# Reading a minibinder interface, swap by swap

The target is a DnaJ C-terminal domain-containing protein from Gammaproteobacteria.

Target sequence: PSPYGGDNGDLYLKIKFNHPDNIRVEGKDVFQTVDVAPWEAAMGGQITVNTPAGKVNVNVPKNSRTGTNLRLKGKGIPAKEPGDLYLSLNIVLPKINTDADIQAFEAFKSSFP

Starting minibinder: SEVEEPVDEKDPRRAARNVGAAFGKMFGKENIFIIPAQDKEGRRWRFRVSFEDGRPVVEQIPL

Predicted starting complex, target first:
């Protein structure tokens, strides 16, 4: 929108660079998809995430779902007025490798309707 | 990926330098940033920003 104005903001820049597929930038805001385990999303609690702004600790709300967004104010593109970093949770299943893994998943299945 | 945003700087080379420095700080100074710029009068530039000894190096490149 735009006000018009025009005096500050007469110049538009487009920035092209390589970045990981789980990262997207809009303006000064950074959006990162973060894979989490089902128990991390369900039980909630603190997790450590590697971000372009460094390692951060975030609290995952109990019963979070894929698509839950966590805002980290001021952790976006650095500037005089920095943007924000948004972490979008993506629940992923662990890989099944052993019979014990199967048994753990069967116990999990039987514990819920 | 592409980011498009108006900036509070009227000199296109300095604007590219400032934006490249911010992105290098966040995403790593080993990156090379290609930064097309355009003003309201339709003038266009294209810059490459890289880093030498931690300092941004700006080169205007052909459209």
């Amino acid at each position: 929108p735009s006000p018009y104005g025009g005096d500050n903001g007469d110049l538009y820049l487009k920035i092209k660079f390589n970045h990981p597929d789980n990262i997207r930038v809009e303006g000064k805001d950074v959006f990162q998809t973060v894979d989490v385990a089902p128990w991390e999303a369900a039980m909630g609690g603190q997790i450590t995430v590697n971000t372009p702004a460094g390692k951060v600790n975030v609290n995952v709300p109990k019963n979070s779902r894929t698509g839950t967004n966590l805002r980290l104010k001021g952790k976006g593109i650095p500037a005089k007025e920095p943007g924000d970093l948004y972490l979008s949770l993506n629940i992923v299943l662990p890989k099944i490798n052993t019979d014990a893994d199967i048994q753990a998943f069967e116990a999990f299945k039987s514990s819920f309707p | 990926s592409e980011v498009e945003e108006p900036v509070d700087e009227k000199d296109p080379r300095r604007a590219a330098r400032n934006v490249g420095a911010a992105f290098g700080k966040m995403f790593g100074k080993e990156n090379i940033f290609i930064i097309p710029a355009q003003d309201k009068e339709g003038r266009r530039w294209r810059f490459r920003v890289s880093f030498e000894d931690g300092r941004p190096v700006v080169e205007q490149i052909p459209l």

All structures and binding effects here are computed predictions, not measurements.

## 1. S1→F and P36→Y

Binder S1, on the first strand, hydrogen-bonds to target H19 and the F17 backbone. P36, on the second, lies against target K14 and K16. Would these swaps change binding relative to the starting design, our first working design?

Result: Yes, predicted binding weakens. F1 touches target F17, H19 and V25 but loses the H19 hydrogen bond, while Y36 keeps proline's partners. Neither swap can be blamed alone.

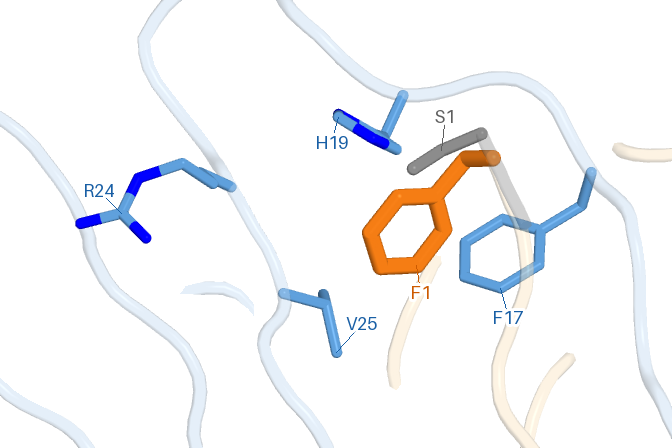
S1→F near target F17, H19 and V25, with the old side chain gray, the new one orange and target residues blue. Here and below, any dashes link polar atoms that lie close in one sampled model; a bond that most other predictions lack is treated as absent in the text.

## 2. S1→D, K10→F and K25→R

Binder S1 bonds to target H19, loop residue K10 grazes target G6, D7 and L11, and helix residue K25 meets target P78. Is this mutant an upgrade?

Result: No, it is a large predicted downgrade. The binder cannot be placed reliably, so contacts offer no explanation.

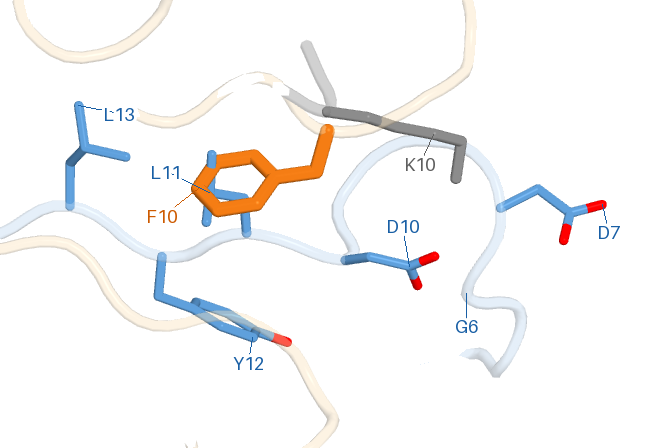
K10→F, overlaid on the earlier pose, near target D7, D10 and L11.

## 3. F27→L and F33→V

In the binder's helix, F27 nestles among target F17, I23, V25, V30, P52 and I77. Second-strand F33 covers target I15 and F17. Is this a gain, a loss or neutral?

Result: A large predicted loss, with no dependable pose. Shrinking both rings may underfill this hydrophobic surface.

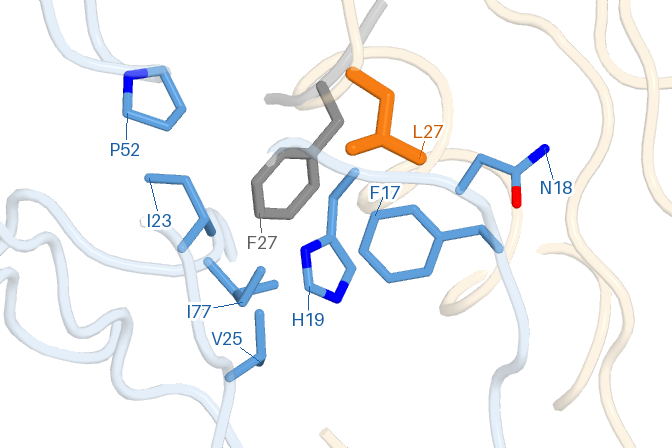
F27→L, overlaid on the earlier pose, among target F17, I23, V25 and I77.

## 4. V7→L

Binder V7, on the first strand, makes backbone hydrogen bonds with target G9 and L11 and rests against L11 and L13. What is your verdict?

Result: Strongly unfavourable; predicted binding drops and the pose becomes uncertain. Leucine is longer and lacks valine's strand-favouring beta branch, so shape probably matters beyond hydrophobicity.

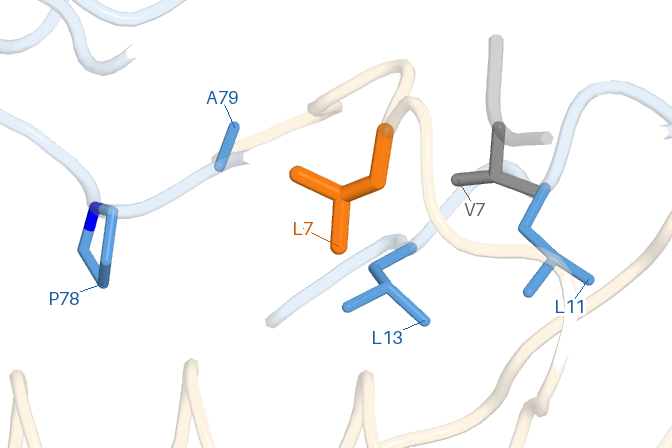
V7→L beside target L11 and L13.

## 5. F23→L

Binder F23 reaches from the helix to target I15, F17, V25 and I77. Would leucine bind any differently?

Result: Yes, much more weakly in the prediction, with no trustworthy placement. Leucine probably cannot span these nonpolar residues as the flat ring does.

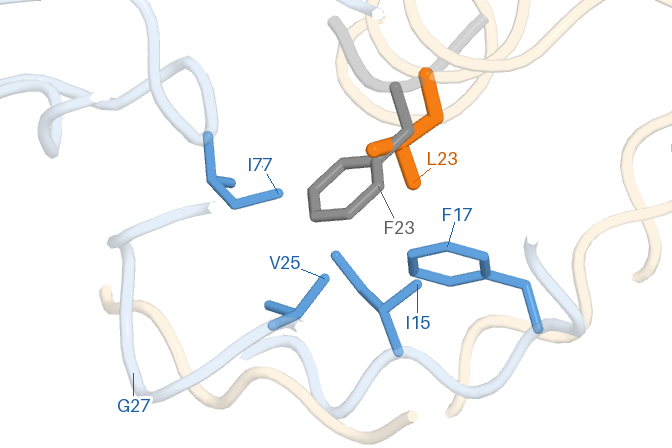
F23→L among target I15, F17, V25 and I77.

## 6. E4→I and F27→Y

First-strand binder E4 only brushes target L13 and K14, while F27 occupies the hydrophobic patch around target I23 and V25. Is the pair an upgrade?

Result: No, a steep predicted downgrade, without a reliable pose. Burying tyrosine's hydroxyl could be costly, though E4→I may contribute.

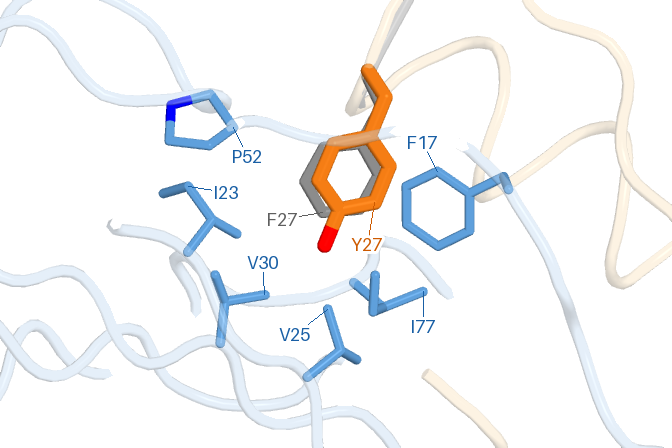
F27→Y, overlaid on the earlier pose, near target I23, V25 and V30.

## 7. F33→W

Binder F33 lies across target I15 and F17. Would you label tryptophan a gain, a loss or neutral?

Result: A predicted loss. W33 keeps target F17 but loses I15, and binder V3, F23 and F27 also shed contacts. The bigger ring seems to disturb its neighbours.

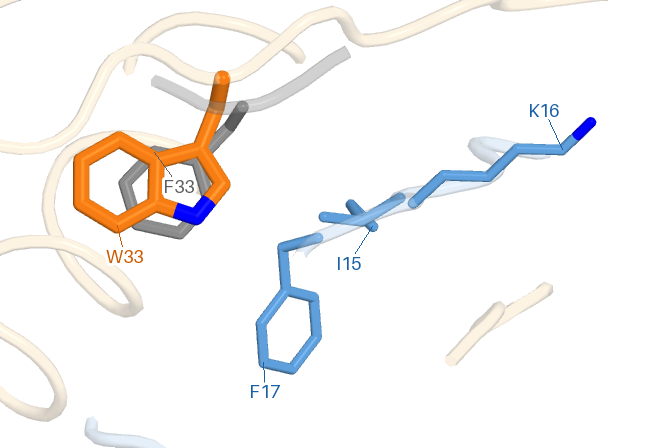
F33→W beside target I15, K16 and F17.

## 8. S1→Y

Binder S1 holds the strand's tip to target F17 and H19 through hydrogen bonds. How do you judge tyrosine here?

Result: Unfavourable; computed binding falls and the placement is doubtful. Losing serine's bond to target H19 may contribute, but no contacts confirm this.

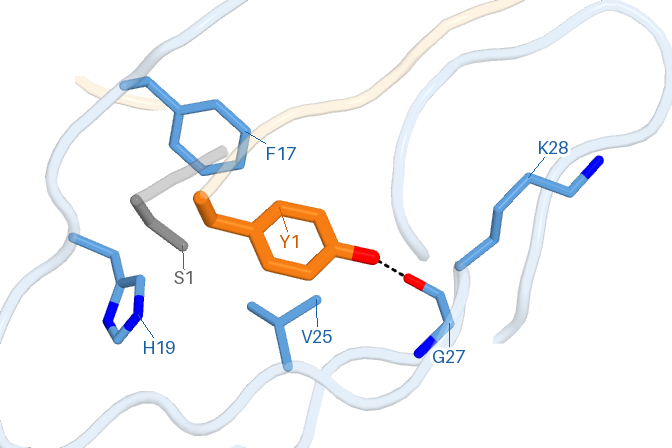
S1→Y near target F17, H19 and V25.

## 9. S1→P, E9→L and F27→Y

Binder S1 bonds to target H19, loop residue E9 skims target L11, and F27 fills the hydrophobic patch. Would these swaps alter binding?

Result: Yes, predicted binding is far weaker, and no pose is convincing. Both F27→Y mutants fare badly, which casts suspicion on the hydroxyl without isolating it.

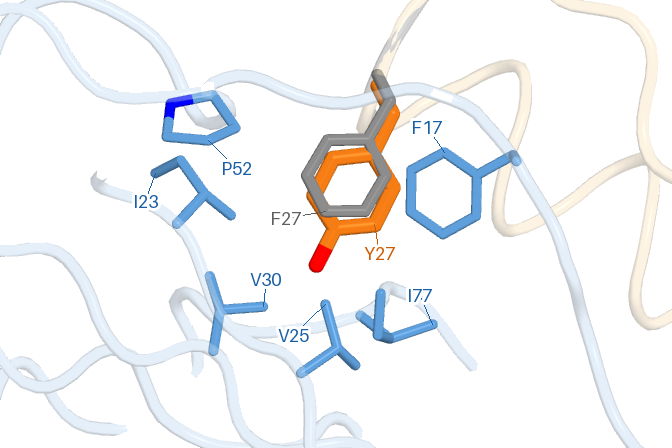
F27→Y, overlaid on the earlier pose, near target F17, V25 and P52.

## 10. S1→Y and E9→Y

Binder S1 pairs with target F17 and H19, while E9 hardly reaches target L11. Are two tyrosines an upgrade?

Result: No, a predicted sideways move, so the working design stays. Y1 shifts to target I15, V25 and G27, and Y9 remains peripheral. Serine is evidently replaceable, though the contacts do not explain why E9→Y offsets S1→Y.

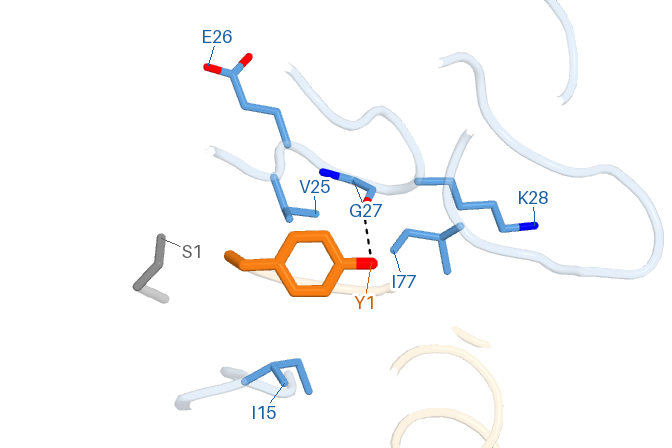
S1→Y near target I15, V25 and G27, with the old binder overlaid on the new pose.

## 11. I34→T

Second-strand binder I34 meets target K16 through a backbone hydrogen bond. Gain, loss or neutral?

Result: Neutral in the prediction, and the swap is not kept. Threonine, also beta-branched, preserves that bond, so the backbone probably does the work here.

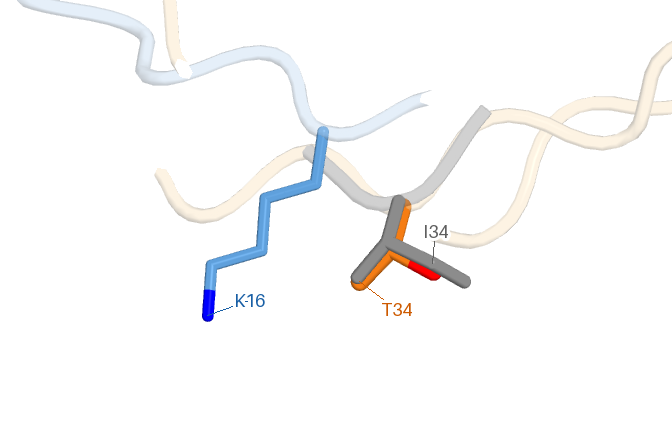
I34→T beside target K16.

## 12. P36→D

Binder P36 bonds to the backbone of target K14 and leans against K14 and K16. What verdict does aspartate earn?

Result: Favourable; predicted binding rises, and this becomes the working design. D36 retains only the backbone bond, while binder S1 and V3 settle against target F17. A negative charge plausibly suits the nearby lysines, although no salt bridge appears.

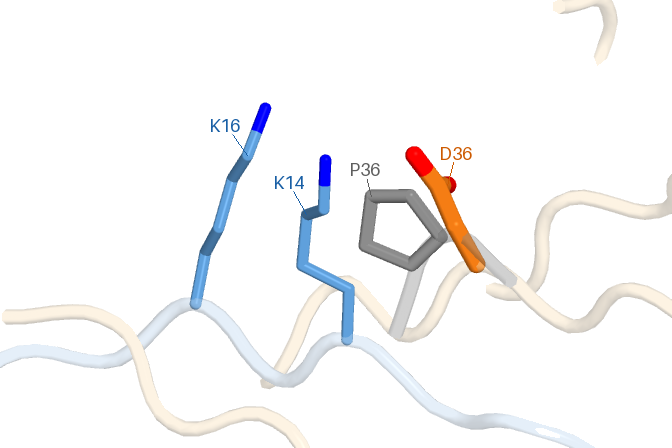
P36→D beside target K14 and K16.

## 13. E5→L, P6→I and I34→T

On the first strand, binder E5 pairs with the target L13 backbone, forms a salt bridge with K28 and touches A79. P6 rests on target Y12, and I34 bonds to target K16. Would this mutant bind differently from the working design?

Result: Yes, more strongly in the prediction, and all three swaps carry forward. L5 keeps its backbone bond and contacts target I15, K28, I77 and A79. I6 touches target D10 and K80, bonding to the K80 backbone, while T34 changes nothing visible. The first-strand swaps are the likelier contributors, since I34→T was neutral alone.

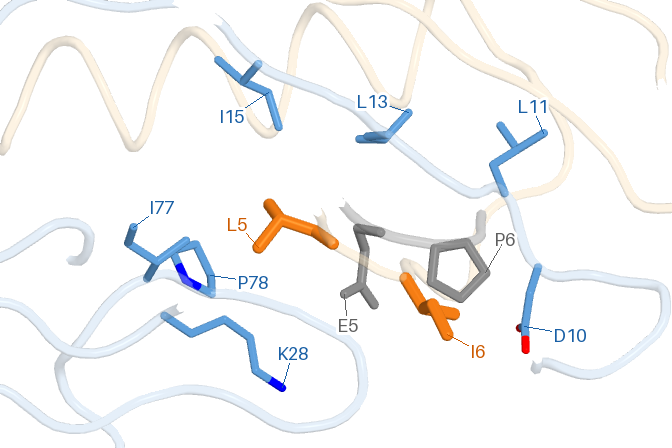
E5→L and P6→I near target D10, I15, K28 and I77.

## 14. E2→V, T34→I and Q38→E

First-strand binder E2 lies against target K14 and K16. Second-strand T34 and Q38 make backbone bonds with target K16 and Y12, respectively. Is this an upgrade?

Result: No, a predicted downgrade. Both backbone bonds survive, but V2 touches only target K14. Removing an acid beside two lysines may hurt, though no swap is isolated.

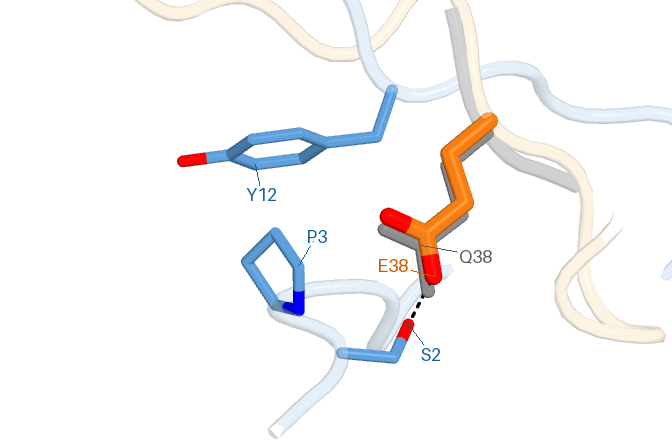
Q38→E near target S2, P3 and Y12.

## 15. F23→Y

Binder F23 now touches target I15, F17 and I77. Is adding a hydroxyl a gain, a loss or neutral?

Result: A large predicted loss. Y23 hydrogen-bonds to the target G27 backbone but leaves I15, and binder V3 and L5 lose target I77. The new bond apparently cannot repay the disrupted packing.

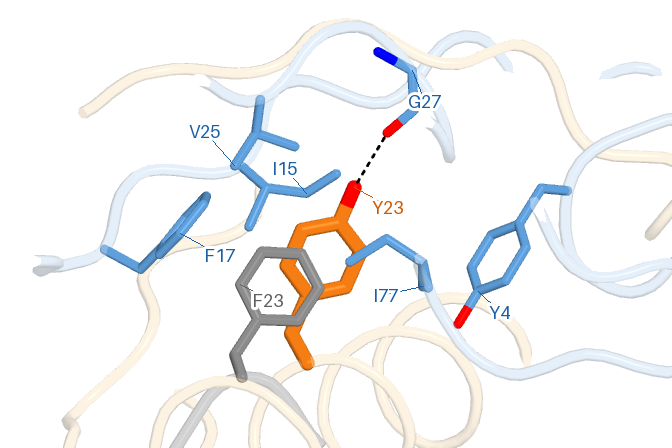
F23→Y among target I15, F17, G27 and I77.

## 16. I6→P

Binder I6 touches target D10 and K80 and bonds to the latter's backbone. What is your verdict on restoring proline?

Result: Unfavourable; modelled binding declines. P6 returns to target Y12 and the K80 bond disappears, perhaps because proline has no backbone NH to donate. Isoleucine therefore seems to contribute in its own right.

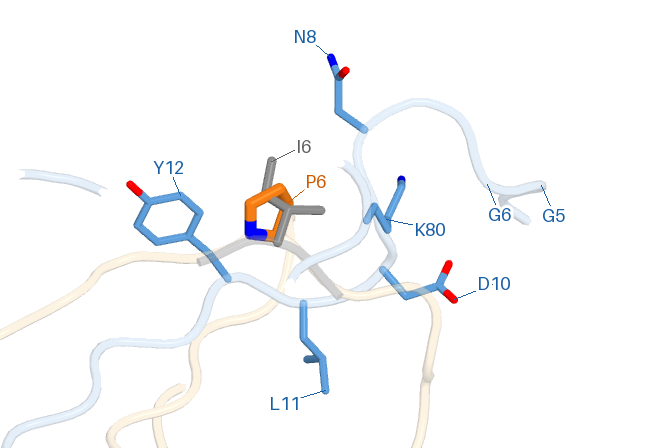
I6→P near target D10, Y12 and K80.

## 17. P12→A and I32→S

Binder P12, in the helix, touches target L11, while loop residue I32 just grazes target K16. Would these swaps change binding?

Result: Yes, predicted binding strengthens, and both are kept. A12 scarcely reaches the target and S32 makes no lasting contact, but binder F27 gains target I77 and F33 gains I15. The benefit may be indirect, and neither swap can claim it alone.

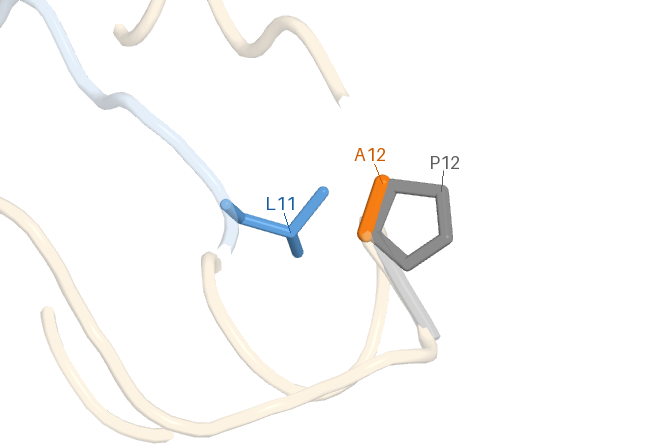
P12→A beside target L11.

## What this target wants

The best design carries E5→L, P6→I, P12→A, I32→S, I34→T and P36→D. It is predicted to bind far better than the start, with a confidently modelled interface.

Final sequence: SEVELIVDEKDARRAARNVGAAFGKMFGKENSFTIDAQDKEGRRWRFRVSFEDGRPVVEQIPL

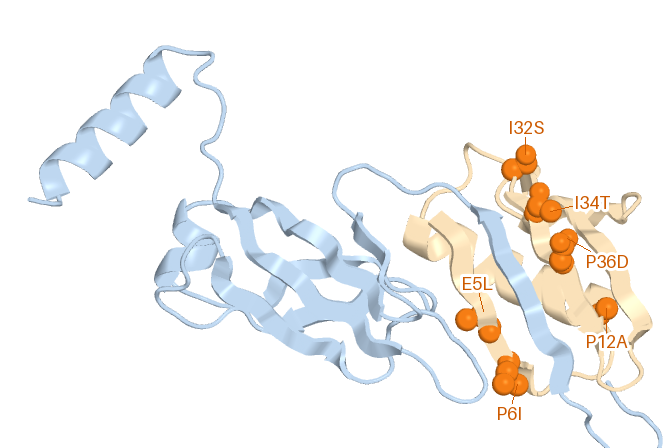
The final complex, with the target pale blue, the binder pale orange and the changed side chains as orange spheres.

The predictions favour two binder strands hydrogen-bonded along the target's L11–F17 strand, with hydrophobic side chains covering target L13, I15, F17, V25 and I77. Keep phenylalanine at binder positions 23, 27 and 33 and valine at 7. Leucine at 5 with isoleucine at 6 extends the contact toward target A79 and K80.

Near target K14 and K16, the predictions favour aspartate at binder position 36 and, less certainly, glutamate at 2. Serine is a sound choice at 1, position 34 accepts isoleucine or threonine, and small residues at 12 and 32 help as a pair.

Avoid proline at 6, leucine at 7, and resizing or adding hydroxyls to the three phenylalanines, although position 27 was only ever changed alongside others. On this surface, close nonpolar fit appears to count for more than an extra hydrogen bond.